Substitutions in a minibinder against an actinomycete FAS1-like dehydratase domain protein

The target is a FAS1-like dehydratase domain-containing protein from Actinomycetes.

Target sequence: MSAPSEAGAAWEFPIERGKIREFALAMQSEAPEYQHPDAVVPPTFLINANRWAPEGARVPHGFDRRRLLHGEQEYIFHGPPPRAGQTLYAAERLAERYEKPGRRGGTMKFAVIVTEFRDEAGTLVAEGRATYIETAKATKTAEPKTAEPKTAEPKTAEPKTDEPRTDGATGTEQKA

Starting binder sequence: MKEYDAIVPVYAIDEDGNIFIVLKKVKITVEKLSPNTKRIKIEFEYDEDDVPIEPPLQPLDIKL

Computed backbone of the complex, before any changes:
């Protein structure tokens, strides 16, 4: 018996004019193509398909939500973008898993989940590709004990840079 | 190929379970892969110490 397959069930995602308009307003766009009755989807609109998935349809990444980051999102359009009035059928599959060492030990885990968007005729019209990351550990600055390193082998470690790289996140800055 | 930066809000959850909004810097790349195929790639700037994002990202609509 195989447990969670690498492919999930398909689900319906109607493309709704009103949601396109609201998404465009949140993007601060007044482009006319988003205001027509048969408006095209904005480039990242398809993320909203996640809100249409019934319980059990999605492919889980399996990561602890308290250590989950979204690293990358792609959308690939195979022709004209979808338009309001169409119904798409979304289905997810697990495309890739890989790991990287954490900066303070442990393992960062990556899962790439692809969403295929098909029209009512079954034609693949778009794909989404999401990279989810489980961080090695939510850090509380616990100082490592003076324990001997687990891997005592000399490794070619990349020279550490001390430059603070990501100090820009304040957590409360609002952007319209 | 076009590239540009944006700052997007995301919902995050801290280790105590509190939910709040953070702003994430992203790099967006728009590329024509073939005459009929276009790719949009969004790379989130992240750090191992960043506050986790609560999946699914239901309340978040990503802006360009």
């Amino acid at each position: 018996m195989s447990a969670p397959s690498e492919a999930g069930a398909a689900w319906e995602f109607p493309i709704e004019r009103g949601k396109i308009r609201e998404f465009a307003l949140a993007m601060q766009s007044e482009a006319p193509e988003y205001q027509h009755p048969d408006a095209v989807v904005p480039p990242t609109f398809l993320i909203n398909a996640n809100r249409w998935a019934p319980e059990g349809a999605r492919v889980p990444h399996g990561f602890d939500r308290r250590r989950l980051l979204h690293g990358e999102q792609e959308y690939i359009f195979h022709g004209p973008p979808p338009r309001a009035g169409q119904t798409l059928y979304a289905a997810e599959r697990l495309a890739e898993r890989y790991e990287k060492p954490g900066r303070r030990g442990g393992t960062m885990k990556f899962a790439v989940i692809v969403t295929e968007f098909r029209d009512e005729a079954g034609t693949l019209v778009a794909e989404g590709r999401a990279t989810y990351i489980e961080t090695a550990k939510a850090t509380k600055t616990a100082e490592p004990k003076t324990a001997e390193p687990k891997t005592a082998e000399p490794k070619t470690a990349e020279p550490k840079t001390d430059e603070p790289r990501t100090d820009g996140a304040t957590g409360t800055e609002q952007k319209a | 190929m076009k590239e540009y930066d944006a700052i997007v809000p995301v919902y995050a959850i801290d280790e105590d379970g509190n939910i709040f909004i953070v702003l994430k810097k992203v790099k967006i790349t728009v590329e024509k892969l073939s005459p009929n195929t276009k790719r949009i790639k969004i790379e989130f700037e992240y750090d191992e110490d960043d506050v986790p994002i609560e999946p699914p990202l239901q309340p978040l609509d990503i802006k360009l």

All structures here are computer models, and every effect on binding is predicted from their interfaces rather than measured.

1. Q58N/L64M sharply reduces predicted binding relative to the starting design, which remains the template. Binder loop residue Gln58 lies against target Arg51, whereas the shorter Asn meets target Ile47. At the binder's C-terminus, Leu64 rests on target Pro43, but Met finds no lasting partner. The binder shifts, and its Tyr46 leaves target Gly71. Either substitution could be responsible.

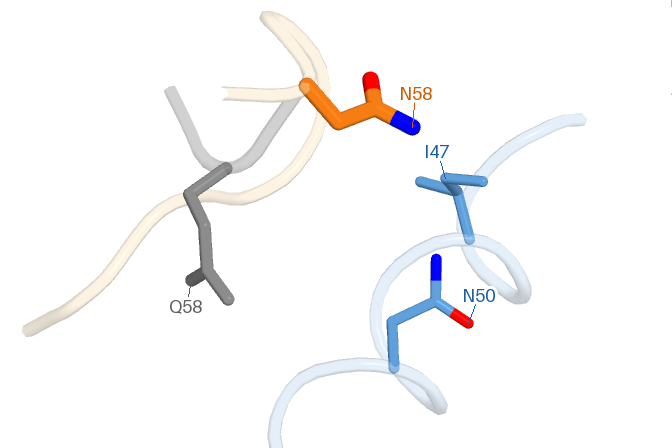
Q58N near target Ile47 and Asn50, with the old binder laid onto the new pose; in close-ups the old side chain is gray, the new one orange and target residues blue. Dashes in these pictures mark polar contacts in a single prediction; the text follows the consensus of the predictions, so the two can differ.

2. With P9W/N36L/I40F, computed binding goes down. Binder position 9 stays off the interface, and Leu36 keeps the main-chain hydrogen bond that Asn made with target Gly79. In the binder's third strand, Phe40 preserves the contact with target Pro43 and the backbone bond to Tyr75, and also reaches Thr44. The pose moves, perhaps to accommodate the ring, but the contacts do not explain the loss.

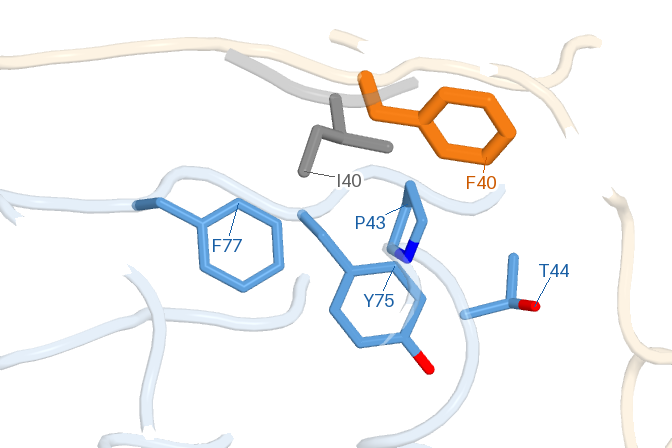
I40F with target Pro43, Thr44, Tyr75 and Phe77.

3. I7V/L23P/E54Q leaves predicted binding essentially unchanged, and the template stands. Positions 7 and 23, in the binder's first and second strands, have no stable target contact before or after. Loop residue 54 only grazes target Arg65, as either Glu or Gln, so its charge seems to matter little in this setting.

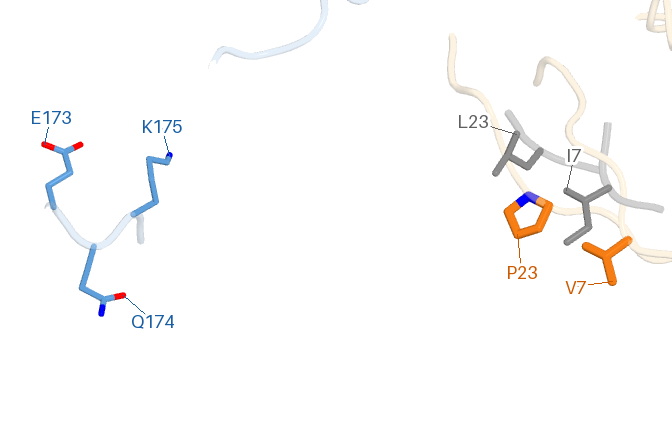
L23P and I7V with target Glu173, Gln174 and Lys175.

4. T37V/V51P is predicted to improve binding and becomes the template. In the binder's third strand, Thr37 skims target Ile76, Phe77 and His78, while Val settles against His78. Valine has threonine's branched shape with a methyl in place of the hydroxyl, which may suit the face of the histidine ring. Loop position 51 still only brushes target Leu69, but binder Ile53 gains contact with target Leu68, possibly because proline stiffens the loop. The two effects cannot be separated.

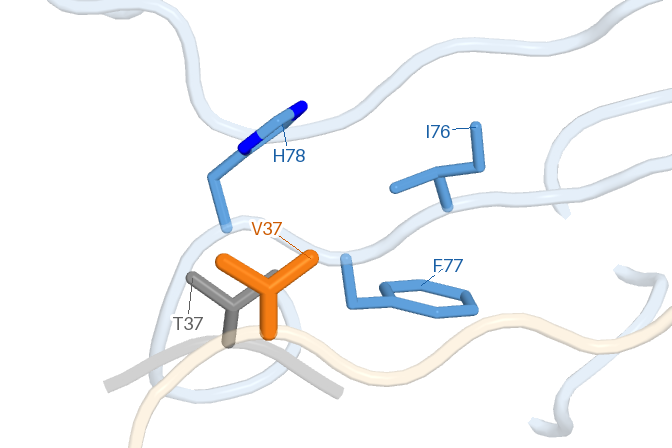
T37V with target Ile76, Phe77 and His78.

5. Computed binding falls steeply with I21V/I42V/P55K, although the variant cannot be placed reliably on the target and its contacts are unknown. In the template, binder Ile21 is off the interface, Ile42 pairs its backbone with target Gln73, and Pro55 lies against target Leu68 and Pro164. Trimming two isoleucines might loosen the binder's fold, and losing the proline might free its loop, but both are conjectures.

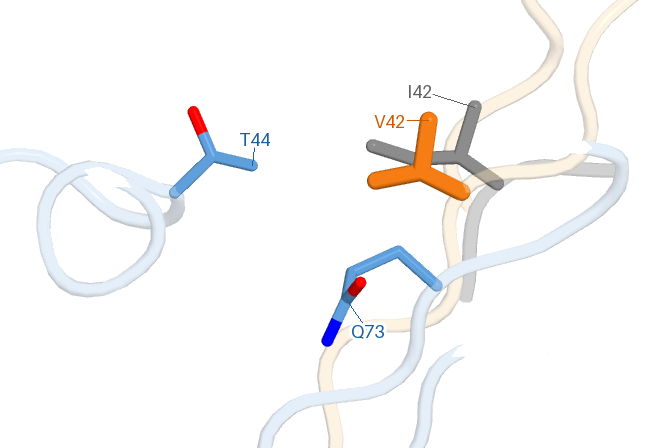
I42V with target Thr44 and Gln73.

6. Predicted binding is reduced by L23F/P52I/L60I. Binder position 23 remains out of contact, and position 60 stays at the fringe of target Met27 and Thr44. The clearer change is in the loop at 52, where Pro sits against target Arg66 but Ile only grazes Leu68. The pose shifts, and binder Asp47 loses its salt bridge to target Arg103. A larger, branched residue may fit this stretch poorly.

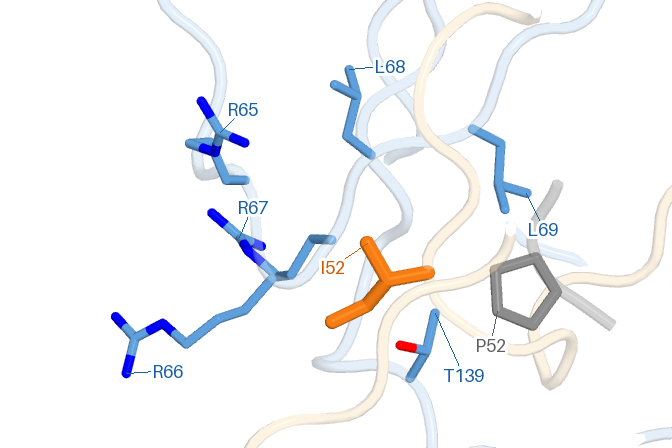
P52I beside target Arg65 through Leu69, and Thr139.

7. For I7T/N36G/P59L, predicted binding is unchanged. Binder residue 7 has no target partner, and Gly36 retains the backbone bond to target Gly79, which needs no side chain. In the binder's C-terminal loop, Pro59 touches Phe23 and Ala26 of a target helix, and Leu extends this nonpolar contact to Met27. The wider contact brings no net gain in this combination, so the template is kept.

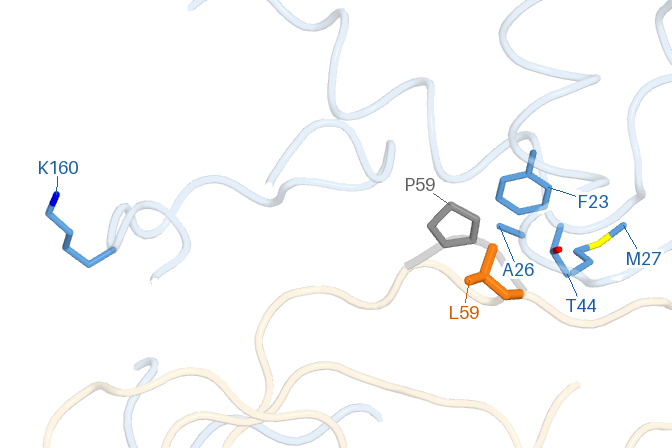
P59L with target Phe23, Ala26, Met27, Thr44 and Lys160.

8. Computed binding goes up with P56S/P59L/D61N, the new template. Binder Leu59 again spans target Phe23, Ala26 and Met27. Binder Asp61 hardly reaches target Met27, whereas Asn hydrogen-bonds to the backbone of Gln28 and lies against Ser29. Its amide can donate a hydrogen bond, as a carboxylate cannot. Binder Ser56 largely gives up proline's contact with target Ile47. Since P59L appeared in variant 7 without a gain, the other two substitutions probably contribute, perhaps in concert with it.

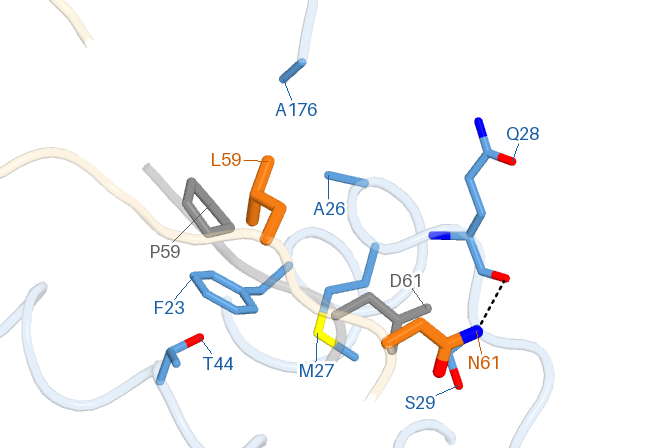
P59L and D61N with target Phe23, Ala26, Met27, Gln28 and Ser29.

9. N18W/E48Q/I53N makes no appreciable difference to computed binding and is not adopted. Binder position 18 is off the interface. Loop residue Glu48 lies against target Gly102, Arg103 and Met108, bonding to the Arg103 backbone. Gln keeps that bond and adds others to the backbones of Arg104, Gly105 and Ala136, so hydrogen bonding may matter more here than negative charge. Binder Asn53 retains isoleucine's contact with target Leu69 and backbone bond to Leu68, and adds one to His70.

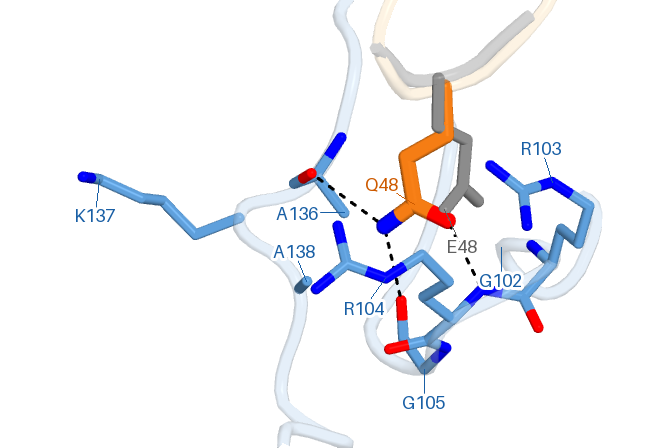
E48Q among target Gly102 through Gly105 and Ala136, with the old binder laid onto the new pose.

10. With E15K/I40L, predicted binding stays about level, and the template stands. The charge reversal at binder position 15 falls in a loop with no stable target contact. Leu40 loses isoleucine's side-chain contact with target Tyr75, but keeps the backbone bond to it and still meets Pro43. Either aliphatic isomer appears adequate.

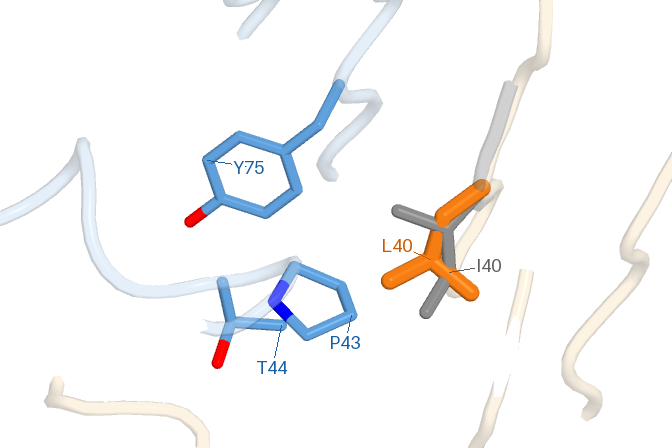
I40L with target Pro43, Thr44 and Tyr75, the old binder laid onto the new pose.

11. Predicted binding is unchanged by V37I/P52A/L59F, which is set aside. Binder Ile37 meets target His78 as Val does, and the small Ala52 preserves proline's contact with target Arg66. Binder Phe59 gives up leucine's seat on the target helix, only brushing Ala26 and Lys175. As the pose shifts, binder Leu57 gains contact and a backbone hydrogen bond with target Thr44, and binder Ile13 reaches target Arg65, which may compensate.

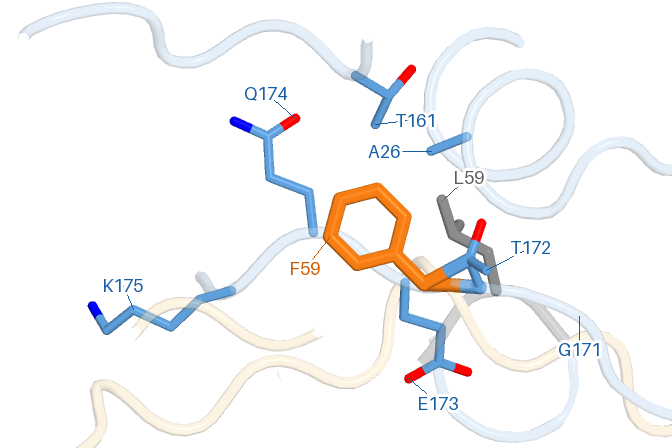
L59F with target Ala26, Thr161 and Gly171 through Lys175, the old binder laid onto the new pose.

12. F20W/E48K is predicted to impair binding severely. Trp20, in the binder's second strand, newly reaches target Pro144 and Thr146. Binder Lys48 loses glutamate's contacts with target Gly102, Arg103 and Met108, including the hydrogen bond, and touches only Arg104. Nearby, binder Tyr46 leaves target Met108 and Phe110, and binder Asp47 loses its salt bridge to target Arg103. As neutral Gln was tolerated, a positive charge beside the target's arginines is the likely problem, though F20W may contribute.

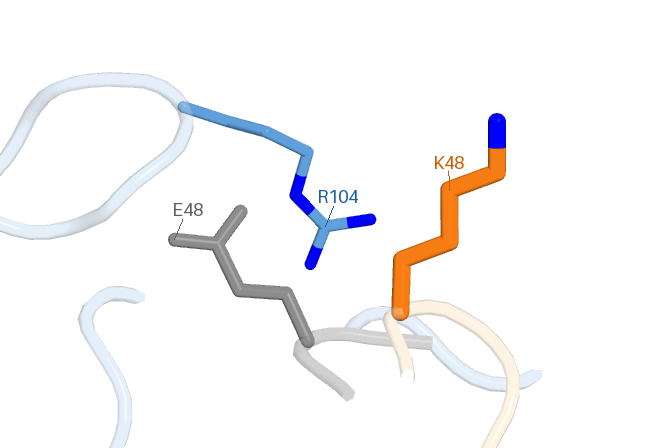
E48K beside target Arg104, with the old binder laid onto the new pose.

13. L33Y/F44I/Q58Y lowers computed binding. Binder position 33 loses its faint contact with target Ile76. In the third strand, binder Phe44 covers target His70, Gly71 and Glu72, whereas Ile keeps the backbone bond to Gly71 but lies against His70 alone. A flat ring plausibly suits the surface left open by a glycine. Binder Tyr58 trades glutamine's hold on target Thr44 for a hydrogen bond to His70. The binder also loses its bond to target Gly79, so the damage may be distributed.

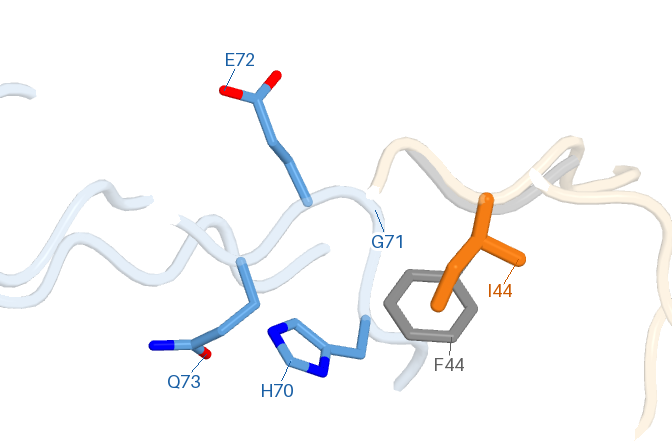
F44I with target His70, Gly71, Glu72 and Gln73.

14. Predicted binding is greatly reduced with P52F/P55S/K63R. Binder Phe52 leaves target Arg66 for Leu69 and His70 and forms a backbone bond with Leu68, while binder Ile53 loses its contact with target Leu69. Binder Pro55 rests on target His70 and Tyr132, but Ser merely skims His70. Binder Arg63 forms a salt bridge with target Glu33, which Lys only approached, while binder Glu54 loses its bridge to target Arg65. Replacing both prolines seems to reposition the loop at a cost the new contacts cannot repay.

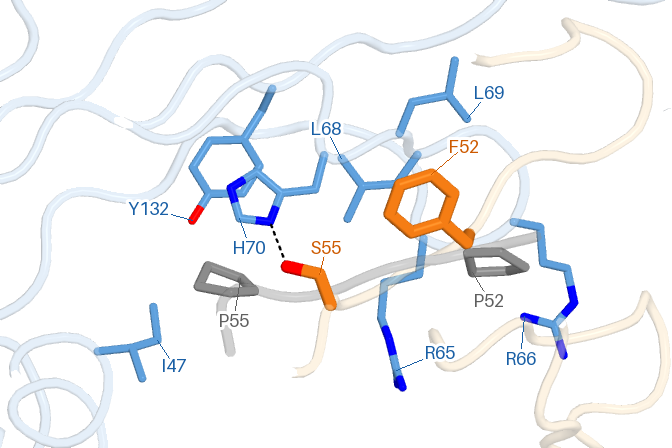
P52F and P55S with target Arg66, Leu68, Leu69, His70 and Tyr132.

15. With Y11N/E15K/L57I, predicted binding is improved, and this variant becomes the template. Binder positions 11 and 15 have no steady target contact, and E15K was already part of neutral variant 10. Binder loop residue Leu57 only skirts target Phe23, Ile47 and Asn48, whereas Ile sits firmly against Phe23 and Ile47. Branching nearer the backbone may fit this hydrophobic patch better, though an indirect effect of the other substitutions cannot be excluded.

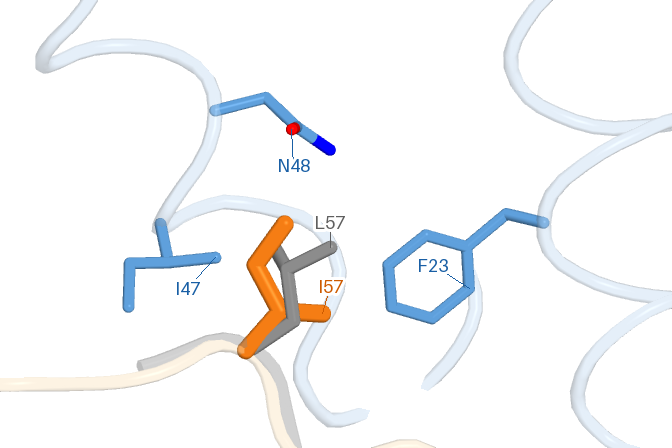
L57I with target Phe23, Ile47 and Asn48.

16. V37M/P52Y/Q58Y sends computed binding far down. Binder Met37 keeps target His78 and adds Ile76. Binder Tyr52, like Phe before it, abandons target Arg66 for Leu69 and His70. Binder Tyr58 retains the backbone bond to target Thr44, spreads across Thr44, Ile47, His70 and Gln73, and hydrogen-bonds to His70. Both tyrosines thus converge on one histidine, and the pose shifts. Crowding is a possible cause, since the broader contact does not itself explain the decline.

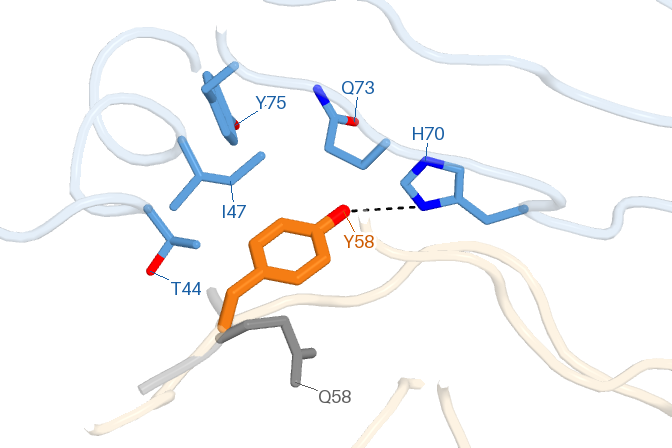
Q58Y with target Thr44, Ile47, His70, Gln73 and Tyr75.

The best design is variant 15, which carries Y11N/E15K/T37V/V51P/P56S/L57I/P59L/D61N. Its interface is modelled with confidence, and its predicted binding is far better than that of the starting design.

Final binder sequence: MKEYDAIVPVNAIDKDGNIFIVLKKVKITVEKLSPNVKRIKIEFEYDEDDPPIEPSIQLLNIKL

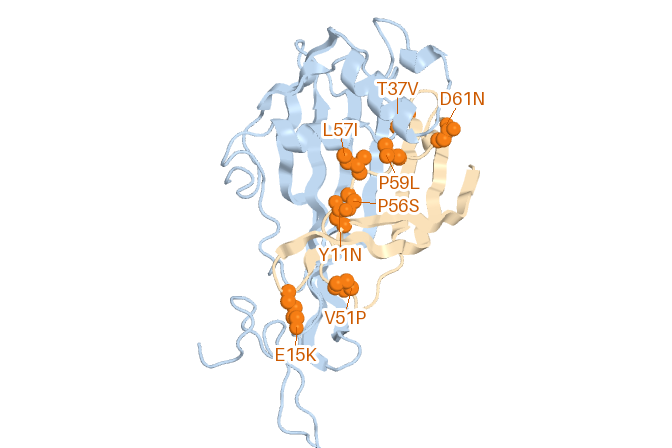
The whole final complex, with the target pale blue, the binder pale orange and side chains that differ from the start as orange spheres.

The predictions favor a binder that pairs a strand with the target's, through backbone bonds from binder positions 36, 38, 40, 42 and 44 to target Gly79, Phe77, Tyr75, Gln73 and Gly71. Along it, they favor Val or Ile at 37 against target His78, Ile or Leu at 40 against target Pro43, and Phe at 44. Binder Arg39 and Lys41 complement target Glu74 and Glu72.

In the following loop, the favored designs keep binder Asp47 and Asp49 opposite target Arg103 and Arg104, with Glu or Gln at 48. They have Pro or Ala at 52 beside target Arg66, backbone bonds from 53 to target Leu68 and His70, and Pro55 against target His70 and Tyr132. Farther along, binder Ile57 and Leu59 cover the nonpolar patch formed by target Phe23, Ala26, Met27 and Ile47, although Phe at 59 is tolerated. Binder Gln58 bonds to target Thr44, and Asn61 to the backbone of target Gln28.

The predictions argue against Lys at binder position 48, bulky residues at 52, and replacing Pro55 or Gln58, and more tentatively against Phe at 40 or Ile at 44. Because every variant combines substitutions, each of these preferences is an inference.